The starting design is a nanobody (VHH) directed at an Ead/Ea22-like family protein, possibly a single domain of it. All structures and binding changes described here come from computer prediction, not from experiment.

Target: MMTEKELQEIRDRVEKATSGPWKERARNGDFMLIERGLIIAGTKSDLDFIINAREDIPNLLSEIDRLKKALIEIKEILS

Starting design: QVQLVESGGGLVQAGDSLRLSCAASGRTDLLNASGWFRQALGKEREFVAVINLNDGDTYYTDSVKGRFTISRDNAKNTVYLQMNSLKPEDTAVYYCARAFGFYPRRAYRLSEYDYWGQGTQVTVSS

Folding the sequences together gives this model.
């Protein structure tokens, strides 16, 4: 199970990385140029995963916070 | 119910020190960041400082760096703001707040904090 420290390390990486959204500017075989100047080499599936993760990870972090807030409220009701 | 209660405010002279406390109660184990904000009369509530409750990392607004120190005592579920070298422009109602995660670059945003105290008045006279 992920610890709060491990979760915070993910938040830190999201905050420090180049801001999104990351947009594909060009693709040449196994190379993708992202508009912010990042060049990534890999399979099409890997590159698509990476470019979408720039938004997917912050969205998942926000959903985790929403669920944590709901859990707190349920526990307060049951107390 | 998560509750945050500030204390330690008062009337002091310029150059004096005060220590504010924010005692938290309820289910706070998922609330891993705590901040202090202040609101002077006729102004918007503004960021002062934030602390990561897990490792103690801190971030401050520029106008208080070197004068204010945020700290925590996790055993007492309490966060402090030590305010040294107080100036009349520090006069404000001070609010503590809690958030789920520590985001120093976004700490100034009121929307990052889900739980708030009622505030404590600090008045610094010349």
């Amino acid at each position: 199970m992920m610890t709060e420290k491990e979760l915070q390390e993910i938040r830190d990486r999201v905050e420090k990385a180049t801001s999104g959204p990351w947009k594909e500017r060009a693709r040449n075989g196994d190379f993708m140029l992202i508009e912010r100047g990042l060049i990534i080499a890999g399979t099409k599936s890997d590159l698509d995963f990476i470019i979408n993760a720039r938004e997917d990870i912050p969205n998942l972090l926000s959903e985790i916070d929403r669920l944590k807030k709901a859990l707190i409220e349920i526990k307060e009701i049951l107390s | 119910q998560v509750q945050l209660v500030e204390s330690g405010g008062g009337l002091v002279q310029a150059g004096d020190s005060l220590r504010l406390s924010c005692a938290a109660s309820g289910r706070t184990d998922l609330l891993n960041a705590s901040g202090w904000f202040r609101q002077a009369l006729g102004k918007e509530r503004e960021f002062v400082a934030v602390i990561n409750l897990n490792d103690g990392d801190t971030y401050y607004t520029d106008s208080v760096k070197g004068r204010f120190t945020i700290s925590r005592d996790n055993a007492k579920n309490t966060v402090y703001l030590q305010m040294n070298s107080l100036k009349p422009e520090d006069t404000a109602v001070y609010y503590c707040a809690r958030a789920f995660g520590f985001y120093p670059r976004r700490a100034y945003r009121l929307s990052e904090y889900d739980y708030w105290g009622q505030g404590t008045q600090v008045t610094v006279s010349s």

Residues are numbered sequentially along each chain, not by an antibody scheme. The binder lies against a helical face of the target, mostly through CDR3. Its F100 rests on target D65, K68, K69 and I72, the backbone of F102 hydrogen-bonds to target Q8, and Y103 lies against target R11. Binder P104 and R105 meet target E15, while binder D114 forms a salt bridge with target K69.

In CDR1, R27 lies along target I72 and K75, L30 touches target K68, and N32 hydrogen-bonds to target E4. The backbone of framework Q1 bonds to target E76. Each candidate is made from, and compared with, the baseline, meaning the best design so far.

## Candidate 1

What does Y to H at position 115, in CDR3, do?

Result: It is expected to hurt badly. Y115 only grazes target K69 and I72, yet with histidine no reliable pose emerges. Such light contact does not explain the loss, though the larger ring may support the loop.

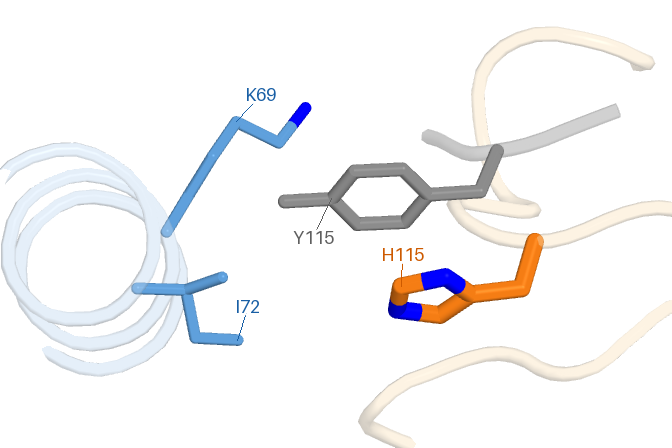
Y to H at position 115 beside target K69 and I72, with the old side chain gray, the new one orange and target residues blue. Only one of the repeated predictions is pictured each time, with dashes for its possible hydrogen bonds; some don't hold up in repeat predictions, and the text doesn't count them.

## Candidate 2

Does L to M at position 31, in CDR1, matter?

Result: Predicted binding is about the same. Both hydrophobic side chains just brush target I72. Backbone hydrogen bonds appear from binder L30 to target K68 and from binder F100 to target R11, while the one from binder Q1 to target E76 disappears. The baseline stays.

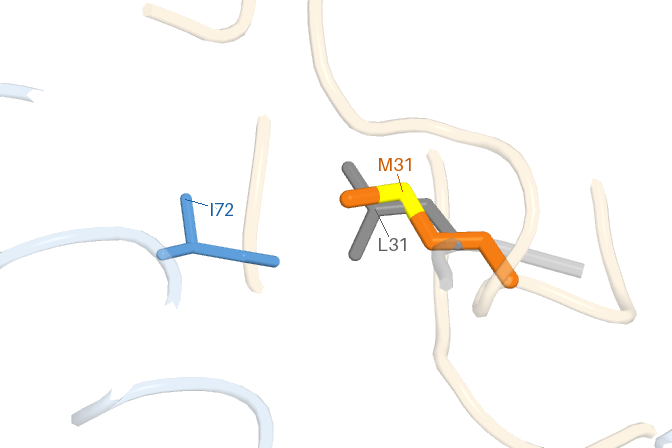
L to M at position 31, with target I72.

## Candidate 3

How does F to Y at position 100, in CDR3, fare?

Result: This is expected to be a much weaker binder. F100 sits against target D65, K68, K69 and I72, where the lysines' carbon chains and the isoleucine offer a greasy surface. The tyrosine version cannot be placed confidently, perhaps because its hydroxyl does not fit that snug site.

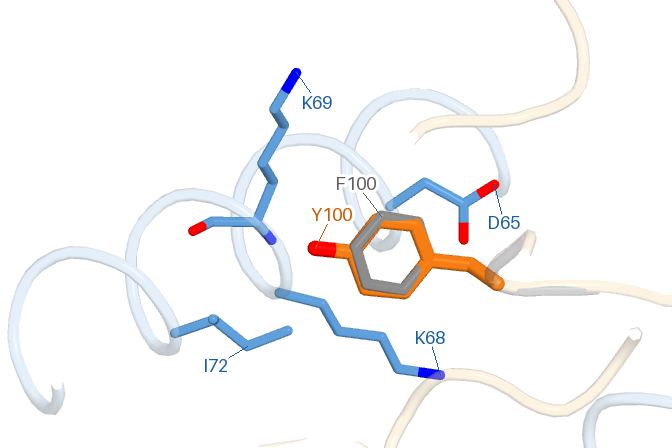
F to Y at position 100, overlaid on the earlier pose, with target D65, K68, K69 and I72.

## Candidate 4

What if F to Y at position 100 comes with S to G at position 34 (CDR1) and N to G at position 54 (CDR2)?

Result: Much weaker binding is again expected, and the pose is uncertain. In the baseline, S34 has no consistent target contact and N54 only skims target E4. Y100 alone produces a similar loss, so we learn only that the glycines do not rescue it.

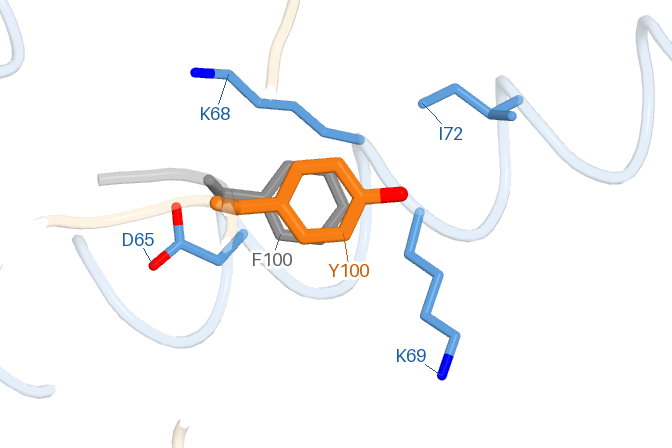
F to Y at position 100, with target D65, K68, K69 and I72.

## Candidate 5

What follows from N to Y at position 32 (CDR1), with Y to M at position 103 and D to E at position 114 (CDR3)?

Result: The combination is expected to hurt severely. The original residues supply, respectively, a hydrogen bond to target E4, packing against R11 and a salt bridge to K69. With no dependable new pose, the loss cannot be assigned among the substitutions.

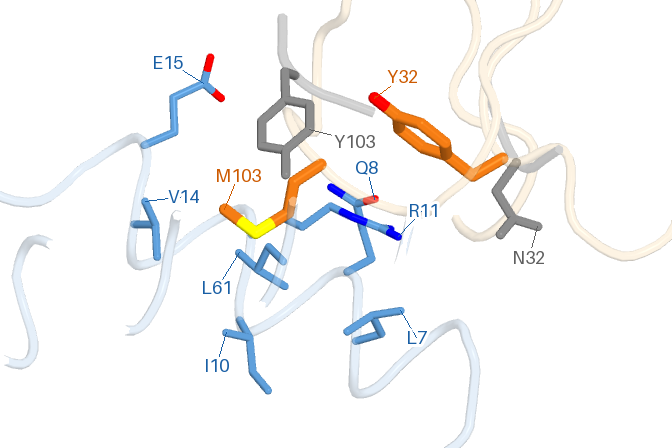
Y to M at position 103 and N to Y at position 32, overlaid on the earlier pose, with target residues including Q8, R11, V14, E15 and L61.

## Candidate 6

What is the effect of F to Y at position 102, in CDR3?

Result: It is expected to help, and this becomes the baseline. Either residue bonds to target Q8 through its backbone. No new contact accounts for the gain.

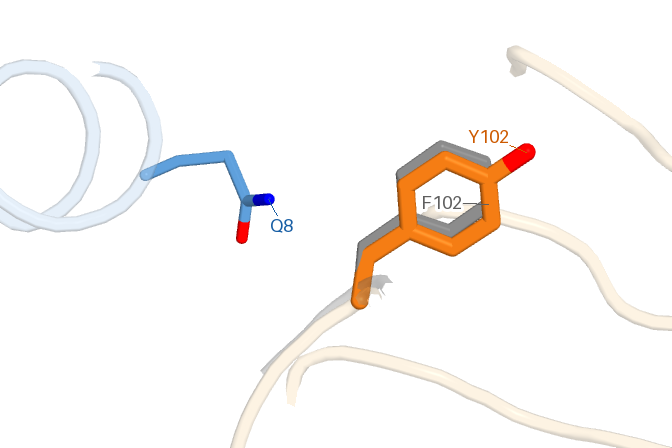
F to Y at position 102, with target Q8.

## Candidate 7

How does the binder respond to R to G at position 105, in CDR3?

Result: It is expected to become a far weaker binder, without a trustworthy pose. R105 lies against target E15 and K16 and hydrogen-bonds with E15 through both residues' backbones. Glycine removes the packing side chain and probably loosens the loop that presents those bonds.

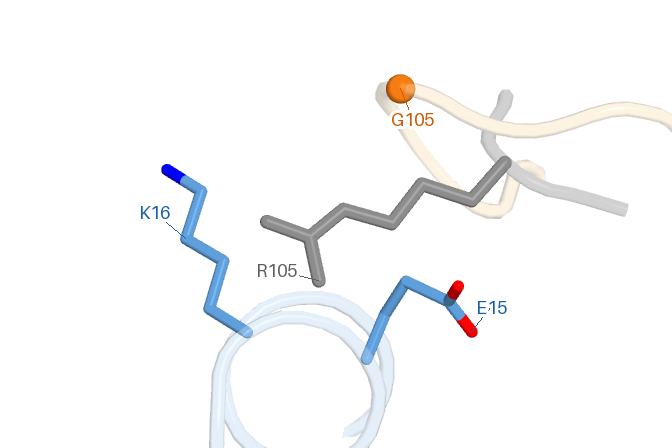
R to G at position 105, with target E15 and K16.

## Candidate 8

And R to M at position 106, the next CDR3 residue?

Result: This substitution is expected to hurt greatly here. R106 bonds to target E15 through its backbone, which methionine could also do, yet the model finds no convincing pose. The contacts leave this unexplained.

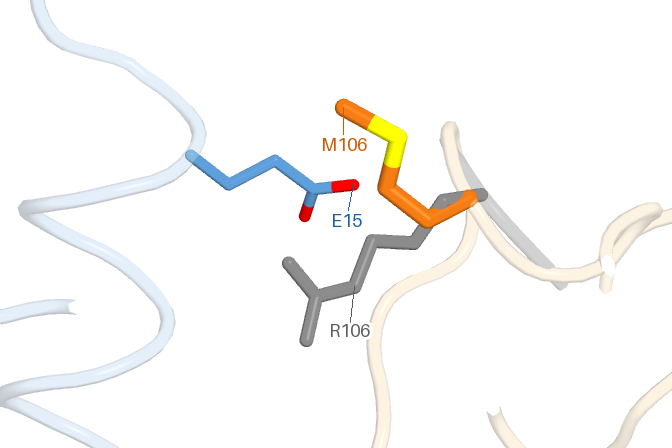
R to M at position 106, with target E15.

## Candidate 9

What does N to Y at position 32, in CDR1, do alone?

Result: A weaker binder is expected. N32 both touches and hydrogen-bonds to target E4, whereas Y32 keeps only the packing. The short amide seems better placed to bond with that carboxylate.

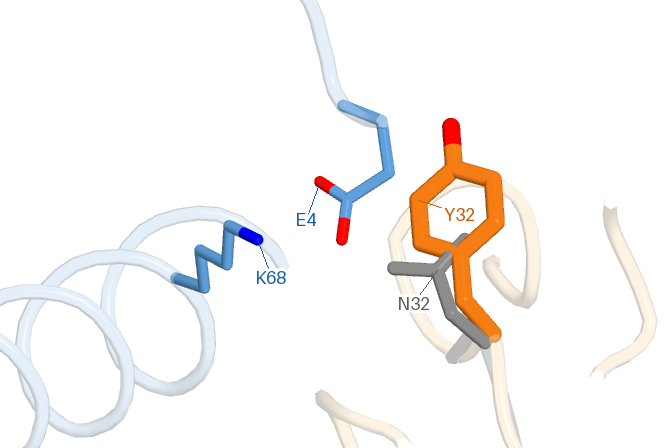
N to Y at position 32, with target E4 and K68.

## Candidate 10

What happens with R to W at position 27 (CDR1), plus Y to W at position 103 and R to M at position 106 (CDR3)?

Result: This is expected to be a stronger binder, and all three substitutions enter the baseline. W27 keeps contact with target I72 and K75, adds L71, and removes a positive charge from beside K75. W103 extends from target R11 to V14, E15 and L61. M106 keeps the backbone bond to E15.

The broad tryptophan rings plausibly cover more hydrophobic surface, but neither is tested alone. M106 is unfavorable by itself in candidate 8, so its effect appears to depend on context.

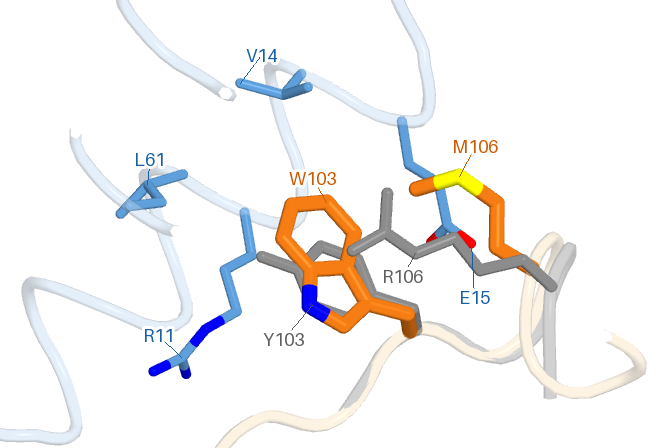
Y to W at position 103 and R to M at position 106, with target R11, V14, E15 and L61.

## Candidate 11

How do F to Y at position 100, Y to R at position 102 and P to G at position 104 fare together in CDR3?

Result: They are expected to hurt heavily, and no pose is assured. The replaced residues meet the target's D65 to I72 patch, Q8 and E15, respectively. Y100 is already suspect, and losing proline's rigidity might add to the damage.

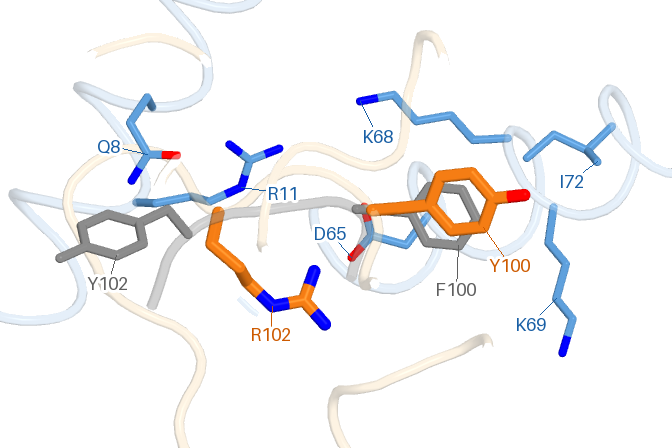
F to Y at position 100 and Y to R at position 102, overlaid on the earlier pose, with target Q8, R11, D65, K68, K69 and I72.

## Candidate 12

What about W to D at position 27 (CDR1), with N to T at position 52 and N to A at position 54 (CDR2)?

Result: The candidate is expected to be a much weaker binder. D27 trades packing on target L71, I72 and K75 for a salt bridge with K75. T52 and A54, replacing residues that scarcely reach the target, settle against its Q8 and K5.

Elsewhere, binder R105 gains a salt bridge to target E15, but binder D57 approaches the like-charged target D12. Binder N32 loses its bond to E4, W103 its packing on E15, and M106 its backbone bond to E15. The new salt bridges apparently cannot offset all this, though no single substitution can be blamed.

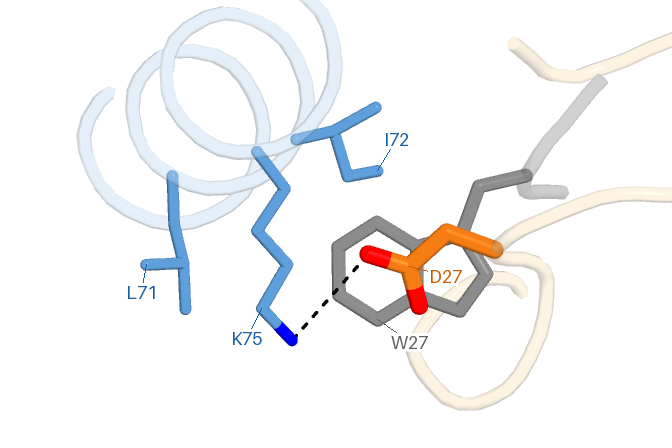
W to D at position 27, with target L71, I72 and K75.

## Candidate 13

What does E to K at position 112, in CDR3, bring?

Result: The charge reversal is expected to help, and it joins the baseline. Neither residue touches the target consistently, but binder R105 gains packing on target K16, and binder M106 on E15. The effect is probably indirect, perhaps through how the loop settles.

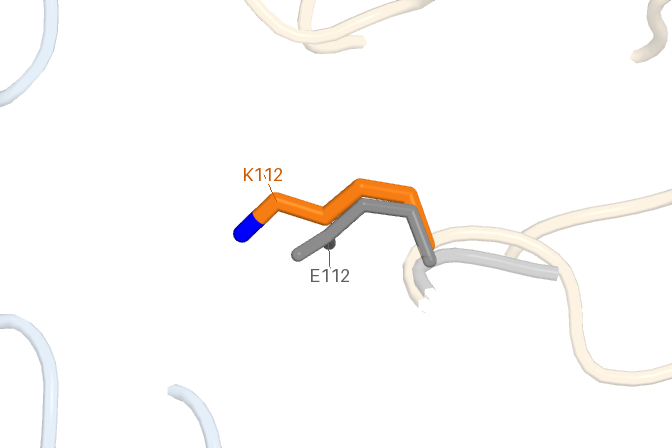
E to K at position 112, with no target residue close enough to draw.

## Candidate 14

How much does D to S at position 114, in CDR3, change?

Result: It is expected to make little difference, so D114 stays. The salt bridge with target K69 gives way to a faint touch. That ion pair seems dispensable, as is common when water competes for surface charges.

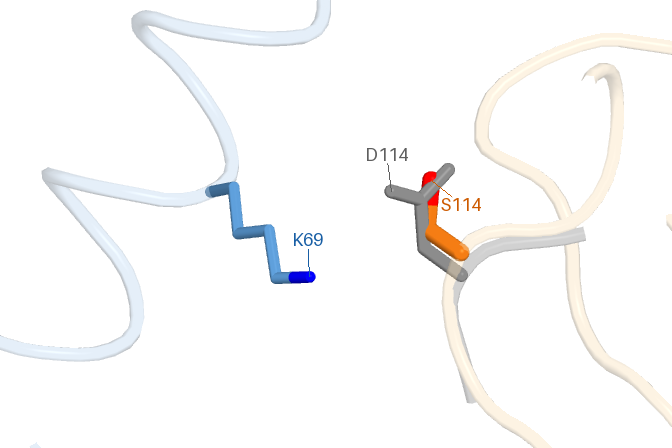
D to S at position 114, with target K69.

## Candidate 15

What comes of N to S at position 54 (CDR2), with F to M at position 100 and Y to R at position 115 (CDR3)?

Result: A far weaker binder is expected, with no credible pose. N54 is marginal at target E4, but F100 and Y115 now both press on target K69 and I72. Removing both rings and putting a positive charge near K69 are plausible causes, which this candidate cannot separate.

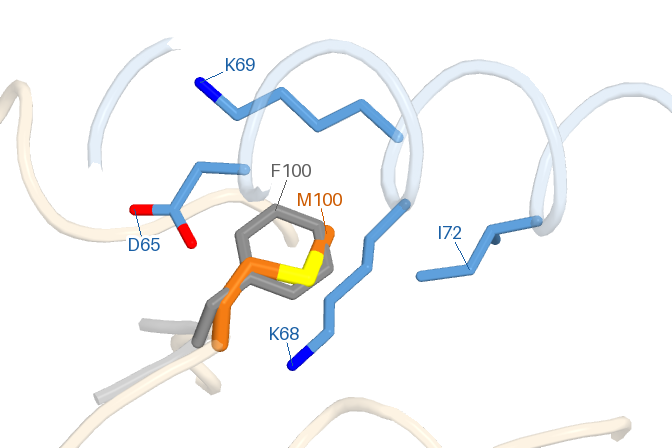
F to M at position 100, with target D65, K68, K69 and I72.

## Candidate 16

What is the outcome of G to P at position 101, in CDR3?

Result: Proline is expected to hurt sharply and leaves the pose unresolved. G101 makes only glancing contact with target Q8 and R11. The loop may need glycine's small size or its freedom of backbone angles.

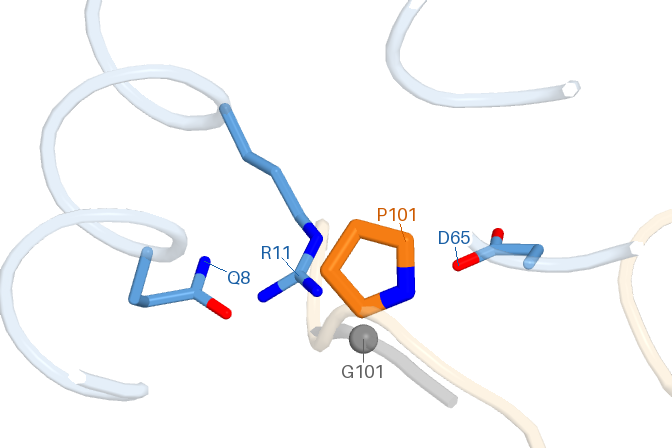
G to P at position 101, overlaid on the earlier pose, with target Q8, R11 and D65.

## Candidate 17

What if CDR3 takes Y to F at position 102, W to Y at position 103 and M to R at position 106?

Result: These reversions are expected to give a weaker binder. F102 keeps the backbone bond to target Q8. Y103 touches target R11 and E15 but no longer V14 or L61. R106 keeps its backbone bond and trades packing on E15 for a salt bridge, while coming near the positive target R54. Binder Y115 also loses its packing on target K69. Reduced hydrophobic coverage and charge repulsion may both contribute.

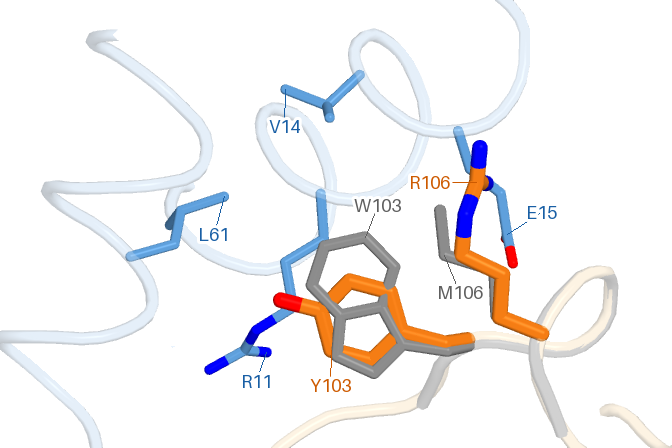
W to Y at position 103 and M to R at position 106, with target R11, V14, E15 and L61.

## Candidate 18

What does Y to F at position 102 do by itself?

Result: No appreciable change in binding is expected, and Y102 stays. The backbone bond to target Q8 persists. Tyrosine's advantage in candidate 6 does not show in this background, which suggests that the loss in candidate 17 comes from position 103, 106 or both.

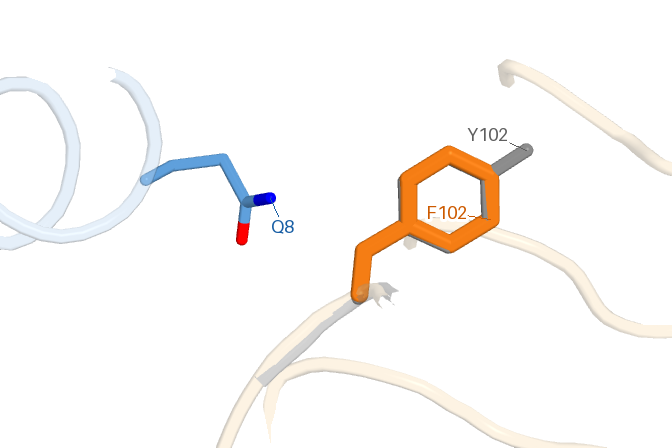
Y to F at position 102, with target Q8.

## Candidate 19

How does G to E at position 101, in CDR3, turn out?

Result: It is expected to hurt a great deal. Where glycine hardly meets the target, E101 lies against R11 and forms salt bridges with R11 and K68, but also sits near the acidic E4 and D65. Binder L31 and Y102 gain packing on target I72 and Q8, while binder N32 loses its hold on E4 and P104 its packing on E15. Together with the proline result, this suggests that a side chain here disturbs the loop's fit.

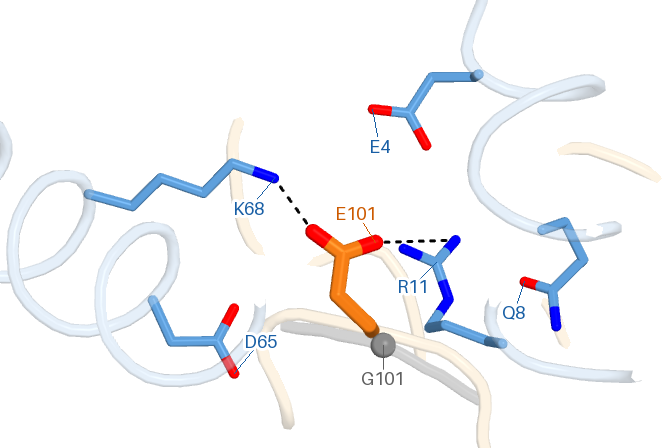
G to E at position 101, with target E4, Q8, R11, D65 and K68.

## What the target asks of a binder

The best design is candidate 13, which is expected to be a much stronger binder than the start and has a confidently predicted interface. It carries R to W at position 27, F to Y at position 102, Y to W at position 103, R to M at position 106 and E to K at position 112.

Final design: QVQLVESGGGLVQAGDSLRLSCAASGWTDLLNASGWFRQALGKEREFVAVINLNDGDTYYTDSVKGRFTISRDNAKNTVYLQMNSLKPEDTAVYYCARAFGYWPRMAYRLSKYDYWGQGTQVTVSS

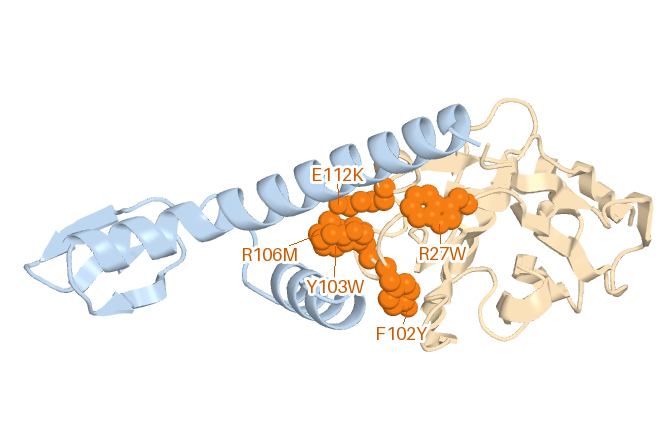
The final complex, with the target pale blue, the binder pale orange and the side chains that differ from the start as orange spheres.

The predictions favor aromatic rings over the hydrophobic parts of these charged helices. Binder F100 covers target D65, K68, K69 and I72, with Y115 alongside on K69 and I72. W27 lies over target L71, I72 and K75, and W103 over target R11, V14, E15 and L61, although the tryptophans are supported only as part of a combination.

They also favor keeping the shape of CDR3, with glycine at 101, tyrosine or phenylalanine at 102 bonding through its backbone to target Q8, and P104 and R105 against target E15. M106 is favored only alongside the tryptophans, and K112 seems to act indirectly. In CDR1, the small polar N32 suits target E4. Methionine at 31 and serine at 114 are tolerated.

The predictions argue against tyrosine at 100 or 32, histidine at 115, glycine at 105, and proline or glutamate at 101. They give little reason to chase salt bridges, since the candidates that add them lose other contacts and are expected to bind more weakly.